# Mutating a helical minibinder against a DUF6471 domain protein

The target is a DUF6471 domain-containing protein from Burkholderiaceae, or possibly one domain of it: MEASTPWTRLATRVLRVALARKDLTYARLAVALVDLGYTETERSLILKVTRGTAKLELLLQVIDISSARPPAVWSAAMRSQGDWGQRAAAVLSAELARQPWVTSDELIQRLRRFGNNISERALMAHISDGSLSLAVALQCLTALGSTSLDQYIDADDLVDAALASASEIRSP

The starting design is a minibinder of 82 residues: SLLEEAIIEAAVRAFEAMGADFMTVLYIGEVIGDALEEELEERGVENAEEIIERFERIMRETLRRFLRRYFRRQRRRERRRR

Co-folded model of the target and the binder:
């Protein structure tokens, strides 16, 4: 069984906060997503959010559907042309561009400190096509020192996740 | 103890003054924790697990304070760029 991690729990919390701030229910979210051509149900959304397995793309859709103001770094990317996967890729690109000295190899090493052993190839593929899970996106943004998540989670929650992840790798 | 907390806070603030970012301080904390665990084991310290748990708790609290300062500085920089 895939166990909950500190990062999947943070992903759940971020999405719940984004929904609650605008009183957007799962039923209304499902309707809005179907109207945009996505295959979603209220039940599927509840499960994705509860399990912490939703993609970054879903957070962006919630922000847009609810007419919330996006993080400043994400604004241009979210208004860009393309589907929501392409906009998610643009969001990640905008975040990476703020730290141009962080190479993909350096980013991978930082993610390993959070207990994530994703290959460099897999990470870069998910970033480029916008298919990155929100949990891994949180790790990336934390590793980059991004403040874009201030509206959704406290710095304490990021530190707790990072320290808990590092503790889980340490041998007894 | 208050002394342990002060020492660890001072160390983190020293790294901060040297320009260390959050990931660097997290890495240093991990290295020190590993070295502490190894040293306590070699010396046969009976309360080693208690000492390690206390170190990790104090380090976690110290990193929270560092991260809050770090994010405040980042927000100030972003406002100036606008």
């Amino acid at each position: 069984m895939e166990a909950s991690t500190p990062w999947t729990r943070l992903a759940t919390r971020v999405l719940r906060v984004a929904l609650a701030r605008k009183d957007l229910t799962y039923a209304r979210l499902a309707v809005a997503l179907v109207d945009l051509g996505y295959t979603e149900t209220e039940r599927s959304l509840i499960l994705k959010v509860t399990r912490g397995t939703a993609k970054l793309e879903l957070l962006l859709q919630v922000i847009d559907i609810s007419s919330a103001r996006p993080p400043a770094v994400w604004s241009a990317a979210m208004r860009s042309q393309g589907d929501w996967g392409q906009r998610a890729a643009a969001v990640l690109s905008a975040e990476l561009a703020r730290q141009p000295w962080v190479t993909s190899d350096e980013l991978i090493q930082r993610l390993r400190r959070f207990g994530n052993n994703i290959s460099e190839r897999a990470l870069m593929a998910h970033i480029s096509d916008g298919s990155l899970s929100l949990a891994v996106a949180l790790q990336c943004l934390t590793a980059l020192g991004s403040t874009s998540l201030d509206q959704y989670i406290d710095a304490d929650d990021l530190v707790d996740a990072a320290l808990a992840s590092a503790s889980e790798i340490r041998s007894p | 103890s208050l002394l342990e907390e002060a020492i660890i806070e001072a160390a983190v603030r020293a790294f901060e003054a040297m320009g260390a970012d959050f990931m660097t301080v997290l890495y240093i904390g991990e290295v020190i924790g590993d070295a502490l665990e190894e040293e306590l084991e070699e010396r046969g310290v009976e309360n080693a697990e208690e000492i390690i748990e206390r170190f990790e708790r104090i380090m976690r609290e110290t990193l929270r304070r560092f991260l809050r300062r770090y994010f405040r500085r980042q927000r100030r920089r972003e406002r100036r760029r606008r």

The target site is mostly helical. It offers nonpolar side chains (F114, L158, V159, L163), arginines (R98, R110, R113, R170), aspartates (D150, D156, D160) and a short loop at G145 and S146. The starting design has no reliably predicted placement on the target.

Nothing here is measured experimentally; both structures and binding effects are computational predictions. Each mutant is made from the best design so far, the incumbent, and compared with it.

## E30→Y

The E30→Y mutant is predicted to engage the target about as strongly as the incumbent does. On the binder's second helix, the new tyrosine lies against target R113 and A166 and hydrogen-bonds to the backbone of target A162. Plausible contacts do not guarantee a better design, and the mutation is not kept.

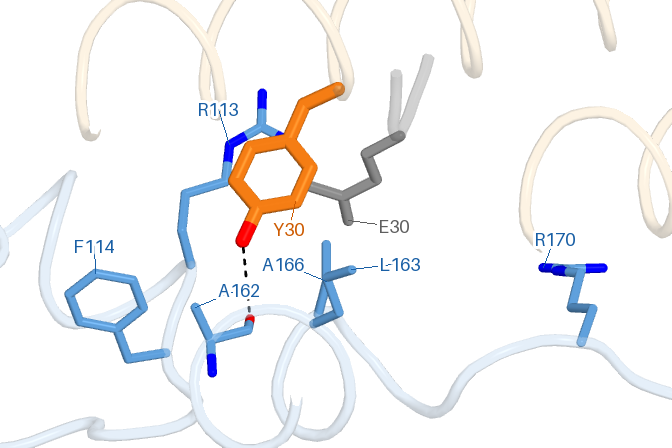
E30→Y with target R113, A162 and A166, showing the old side chain in gray, the new one in orange and target residues in blue. Throughout, dashed lines are the polar contacts of just the one model drawn; the discussion ignores those that don't recur across predictions.

## M23→G/E30→R/Y70→F

With M23→G/E30→R/Y70→F, predicted affinity is neither gained nor lost. The second helix loses a methionine side chain and has a charge reversed, while the third loses a hydroxyl. Neither design docks convincingly, so the tie says little about what these positions need.

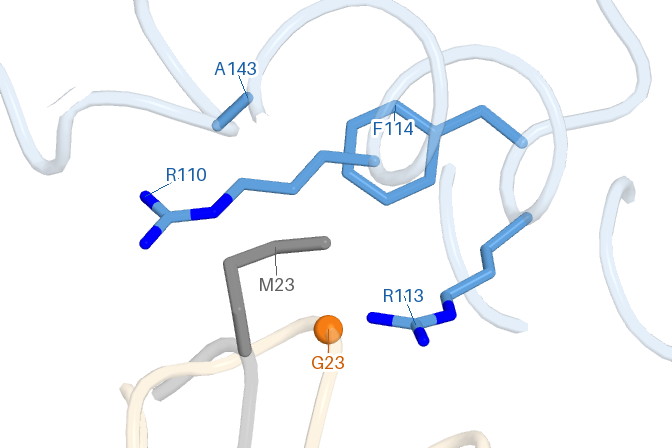
M23→G with target R110, R113, F114 and A143.

## E56→Y/Y70→V/R75→N

The modelled interaction of the E56→Y/Y70→V/R75→N mutant roughly keeps the strength of the incumbent's. The third helix gains a ring in one place, loses one in another and sheds two charges. The binder still finds no dependable position, leaving no contacts to interpret, and the starting design stays.

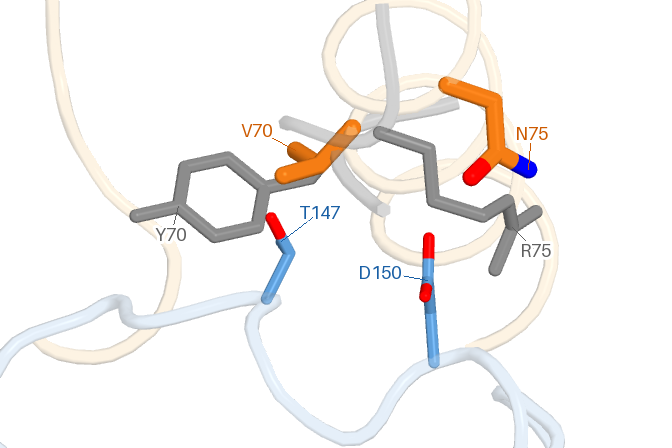
R75→N and Y70→V with target T147 and D150, the old binder superimposed on the new pose.

## M59→E

For M59→E, predicted binding improves greatly over the incumbent. The binder now takes a defined position, although E59, on its third helix, only grazes target L163. So slight a contact does not explain the gain. One possibility is that replacing an oily side chain with a charged one at the edge of the binding face discourages competing orientations. This mutant becomes the incumbent.

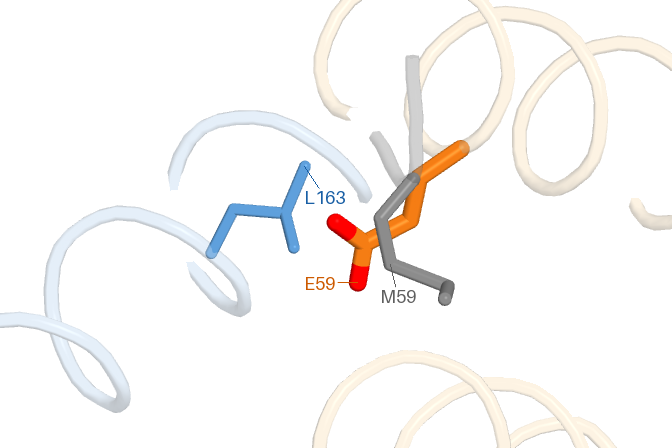
M59→E with target L163.

## E30→L

E30→L appears to impair predicted binding severely. In the incumbent, binder E30 forms a salt bridge with target R113. Leucine cannot pair with that charge, and the mutant's placement becomes uncertain. The bridge probably helps to locate this version of the binder, and E30 is retained.

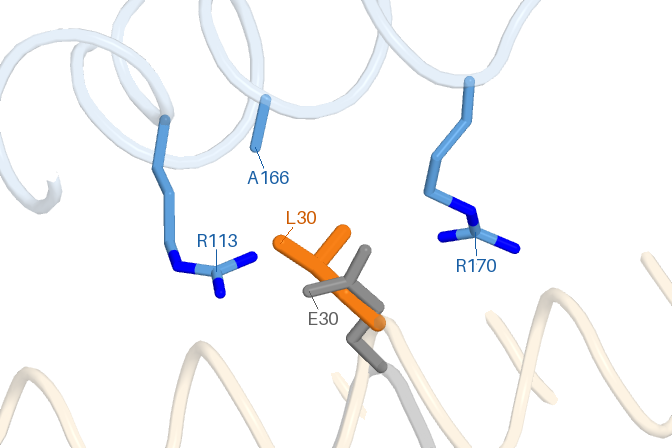
E30→L with target R113, A166 and R170.

## E78→D

Against the incumbent, the computed outcome for E78→D is a loss. Binder E78, late in the third helix, brushes target A72, whereas D78 makes no lasting contact. Aspartate keeps the charge but is one carbon shorter, so reach may matter here, though such a faint contact is a thin explanation. The mutant is set aside.

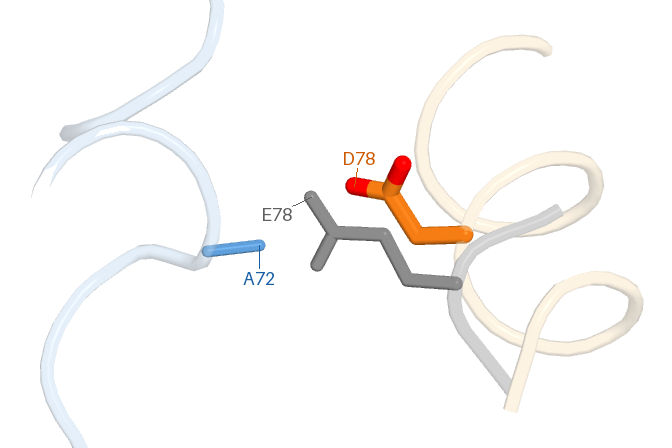
E78→D with target A72.

## E59→M/R60→Y/L63→V

The E59→M/R60→Y/L63→V mutant is predicted to engage the target far less strongly than the incumbent does. Before the change, binder R60 pairs with target D160 and leans on target L163, while binder L63 covers target V159 and L163. Afterwards, no clear docking remains. Undoing the helpful glutamate, removing a positive charge and shortening a nonpolar side chain could each contribute, and none of the three mutations is kept.

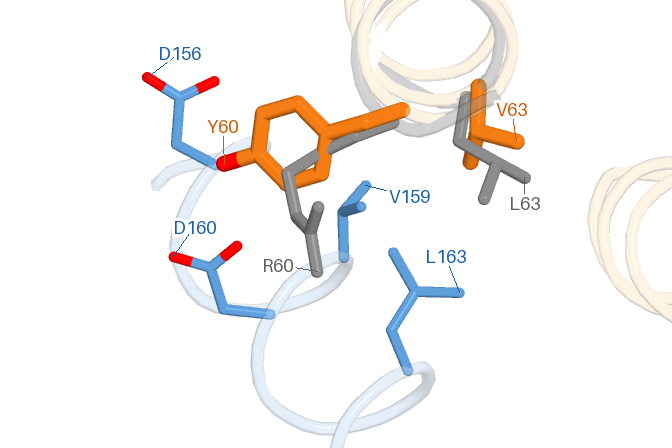
R60→Y and L63→V with target D156, V159, D160 and L163, the mutant superimposed on the earlier design's pose.

## L26→A

As a result of L26→A, much predicted affinity is lost. Binder L26 reaches from the second helix to target L163, and with alanine the binder no longer settles in a trustworthy position. Alanine suits helices well, so the likelier cause is the missing nonpolar bulk at the interface. L26 stays.

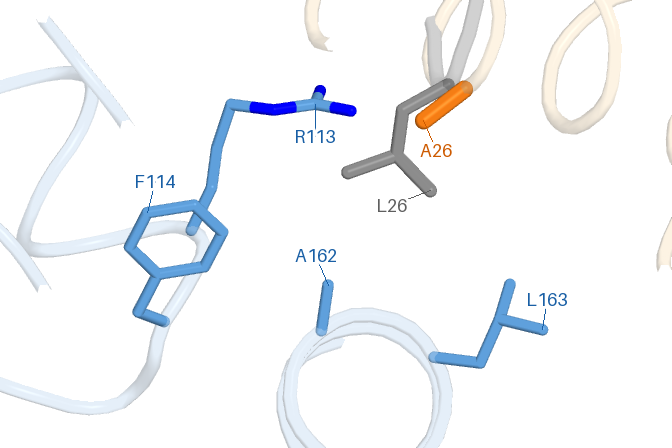
L26→A with target R113, F114, A162 and L163, the mutant superimposed on the earlier design's pose.

## F71→L

The modelled interaction of the F71→L mutant loses strength against the incumbent. The ring of binder F71, on the third helix, spans target T147, D150 and A155, while leucine reaches only T147. The smaller footprint plausibly accounts for the loss, and the incumbent is unchanged.

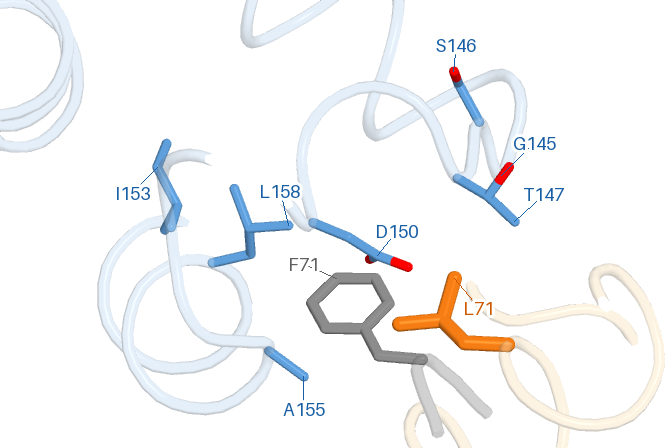
F71→L with target T147, D150, A155 and their neighbours.

## L67→F/F71→L/E78→D

For L67→F/F71→L/E78→D, predicted binding improves relative to the incumbent. On the third helix, F67 keeps the leucine's contacts with target A155 and L158 and adds V159. Binder L71 again meets only target T147, but D78 now forms a salt bridge with target R98 and a hydrogen bond to T147.

The effects spread. Binder D21 pairs with target R110, binder Y70 meets target G145, and binder R75 rests on target T147. Meanwhile binder F22, R60 and L63 lose their respective contacts with target T142, D160 and V159.

F71→L and E78→D each lose when made alone in the same incumbent, which makes it tempting to credit the larger ring at 67. However, L67→F is not tested alone, and the new salt bridge from D78 shows that a mutation can behave differently in company. The gain belongs to the combination, and all three are carried forward.

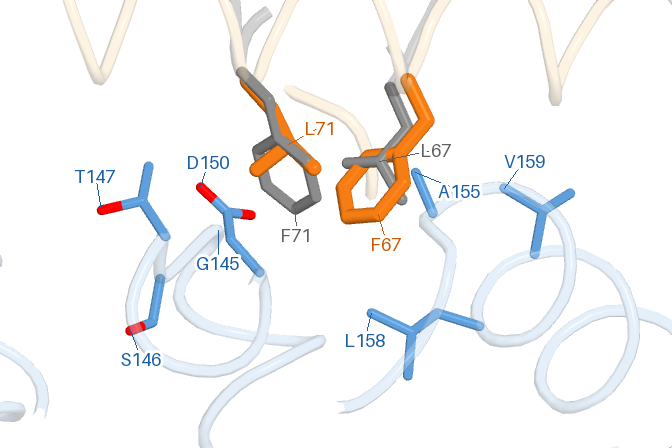
F71→L and L67→F with target T147, A155, L158 and V159, the old binder superimposed on the new pose.

## E30→L in the F67/L71/D78 background

E30→L now appears to improve predicted binding. In this incumbent, binder E30 has no salt bridge to target R113 and merely skims R113, I169 and R170. Leucine nestles against target A166 and R170, and its backbone hydrogen-bonds to R170. Binder F22 also gains contact with target F114 and T142, and binder L63 regains target V159.

The reversal suggests that glutamate is valuable here only while it has a charged partner. Once that pairing is gone, nonpolar packing seems to serve better, so a rejected mutation can merit another try after the interface changes. L30 joins the incumbent.

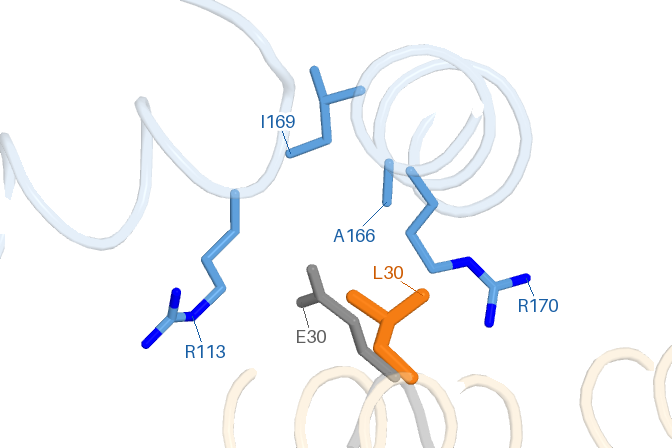
E30→L with target R113, A166, I169 and R170.

## N47→D

The computed outcome for N47→D, compared with the incumbent, is essentially a wash. Position 47 sits in a binder loop, where neither side chain holds on to the target. Elsewhere, the backbone hydrogen bond from binder L30 to target R170 disappears, as does a close approach between the like charges of binder R81 and target R98. These changes may offset each other or simply be minor. N47 stays.

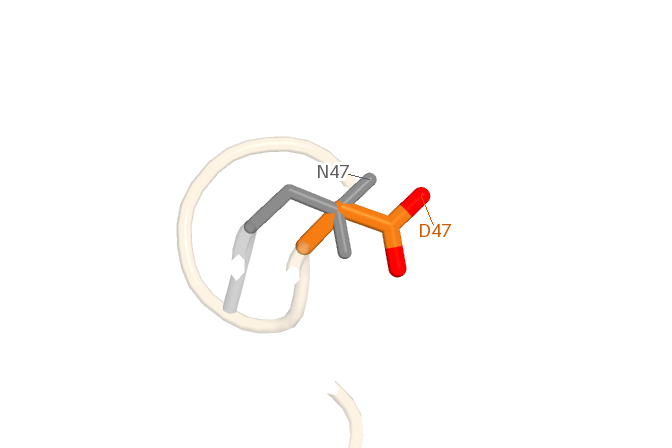
N47→D, with no target residue near enough to draw.

## L71→I

The L71→I mutant is predicted to engage the target far less strongly than the incumbent does. Both isomers touch target T147. The hydrogen bond between binder L30 and target R170 is lost, but N47→D loses it at no evident cost, so the contacts do not explain the drop. Isoleucine branches closer to the backbone and may fit this helical position less well. L71 is retained.

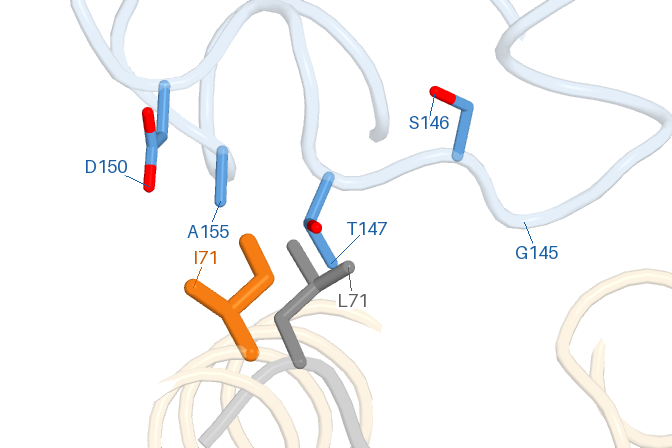
L71→I with target G145, S146, T147, D150 and A155.

## Y27→L

With Y27→L, a large amount of predicted affinity is lost. Either side chain, on the second helix, contacts target R113, but the binder shifts. Binder D21, F22 and L30 lose, respectively, the salt bridge to target R110, the packing against F114 and the hydrogen bond to R170. Binder R64 gains a salt bridge to target D156 and binder Y70 reaches target T147, while binder R82 comes near the like charge of target R69.

A flat tyrosine ring may seat against arginine in a way that leucine cannot, holding the neighbouring residues in register. Y27 is kept.

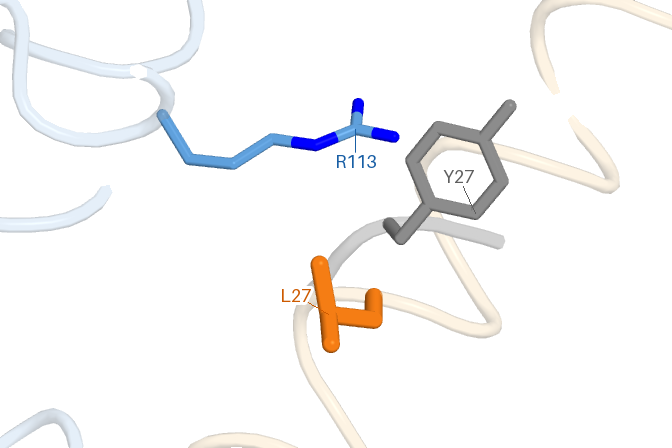
Y27→L with target R113.

## D34→E/F67→L/Y70→Q

The modelled interaction of the D34→E/F67→L/Y70→Q mutant loses a great deal of strength against the incumbent. On the second helix, the longer E34 still touches target R170 but gives up the salt bridge that aspartate makes. Binder F67 covers target G145, A155, L158 and V159, whereas leucine retains only A155. Binder Q70 loses the tyrosine's contact with target G145, and binder F22 parts from target F114.

The result fits a need for broad aromatic surfaces near the target's loop, but it cannot separate that effect from the lost salt bridge. The incumbent stands.

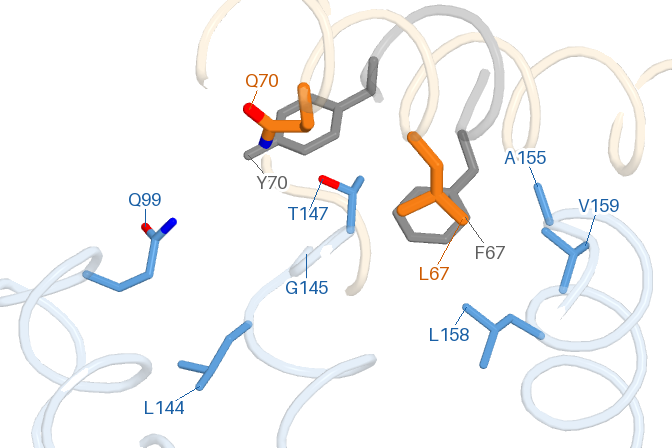
F67→L and Y70→Q with target G145, A155, L158, V159 and their neighbours.

## R60→Y

For R60→Y, predicted binding deteriorates sharply. Binder R60 lies against target L163, and with tyrosine the complex has no well-defined arrangement. The earlier salt bridge from R60 to target D160 is already absent in this incumbent, so its loss cannot be the reason. A rigid ring may fit poorly where a flexible chain lies, or the positive charge may help near the target's aspartates. R60 stays.

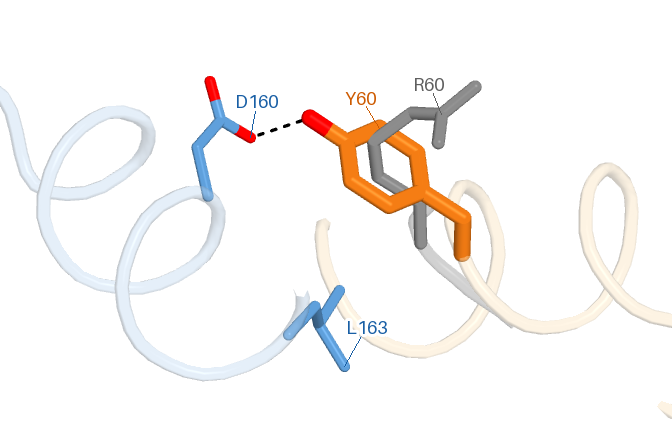
R60→Y with target D160 and L163.

## M59→E/L67→F/F71→L/E78→D/E30→L and what the target wants

The best design overall carries these five mutations and is predicted to bind far better than the start, with a confidently modelled interface.

Its sequence is: SLLEEAIIEAAVRAFEAMGADFMTVLYIGLVIGDALEEELEERGVENAEEIIERFERIERETLRRFFRRYLRRQRRRDRRRR

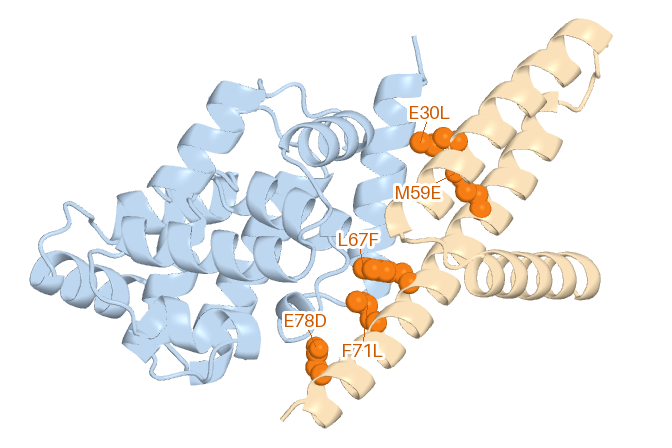
The final complex, with the target in pale blue, the binder in pale orange and the side chains that differ from the start as orange spheres.

The predictions favor a nonpolar centre built from the binder's second and third helices. Binder F22, M23 and L26 gather around target F114, while binder L26 and L63 cover target L163, flanked by binder E59 and R60. The preferred side chains are leucine over alanine at 26, tyrosine over leucine at 27, glutamate over methionine at 59 and arginine over tyrosine at 60. Leucine suits position 30, against target A166 and R170, once glutamate there has lost its salt bridge.

Near target G145, A155, L158 and V159, the favored design places aromatic rings at 67 and 70, although the evidence for both comes from combined mutations. Binder L71 and D78 are favored only together with F67. Around the centre, complementary charges meet: binder D21, D34 and D78 pair with target R110, R170 and R98, and binder R64, R68 and R75 with target D160, D156 and D150, respectively. Most of these pairs are not tested individually.

The predictions argue against trimming the nonpolar centre, placing isoleucine at 71, and removing a charge while it holds a salt bridge. Because these preferences can shift with the surrounding sequence, each mutation is best judged in the design that will carry it.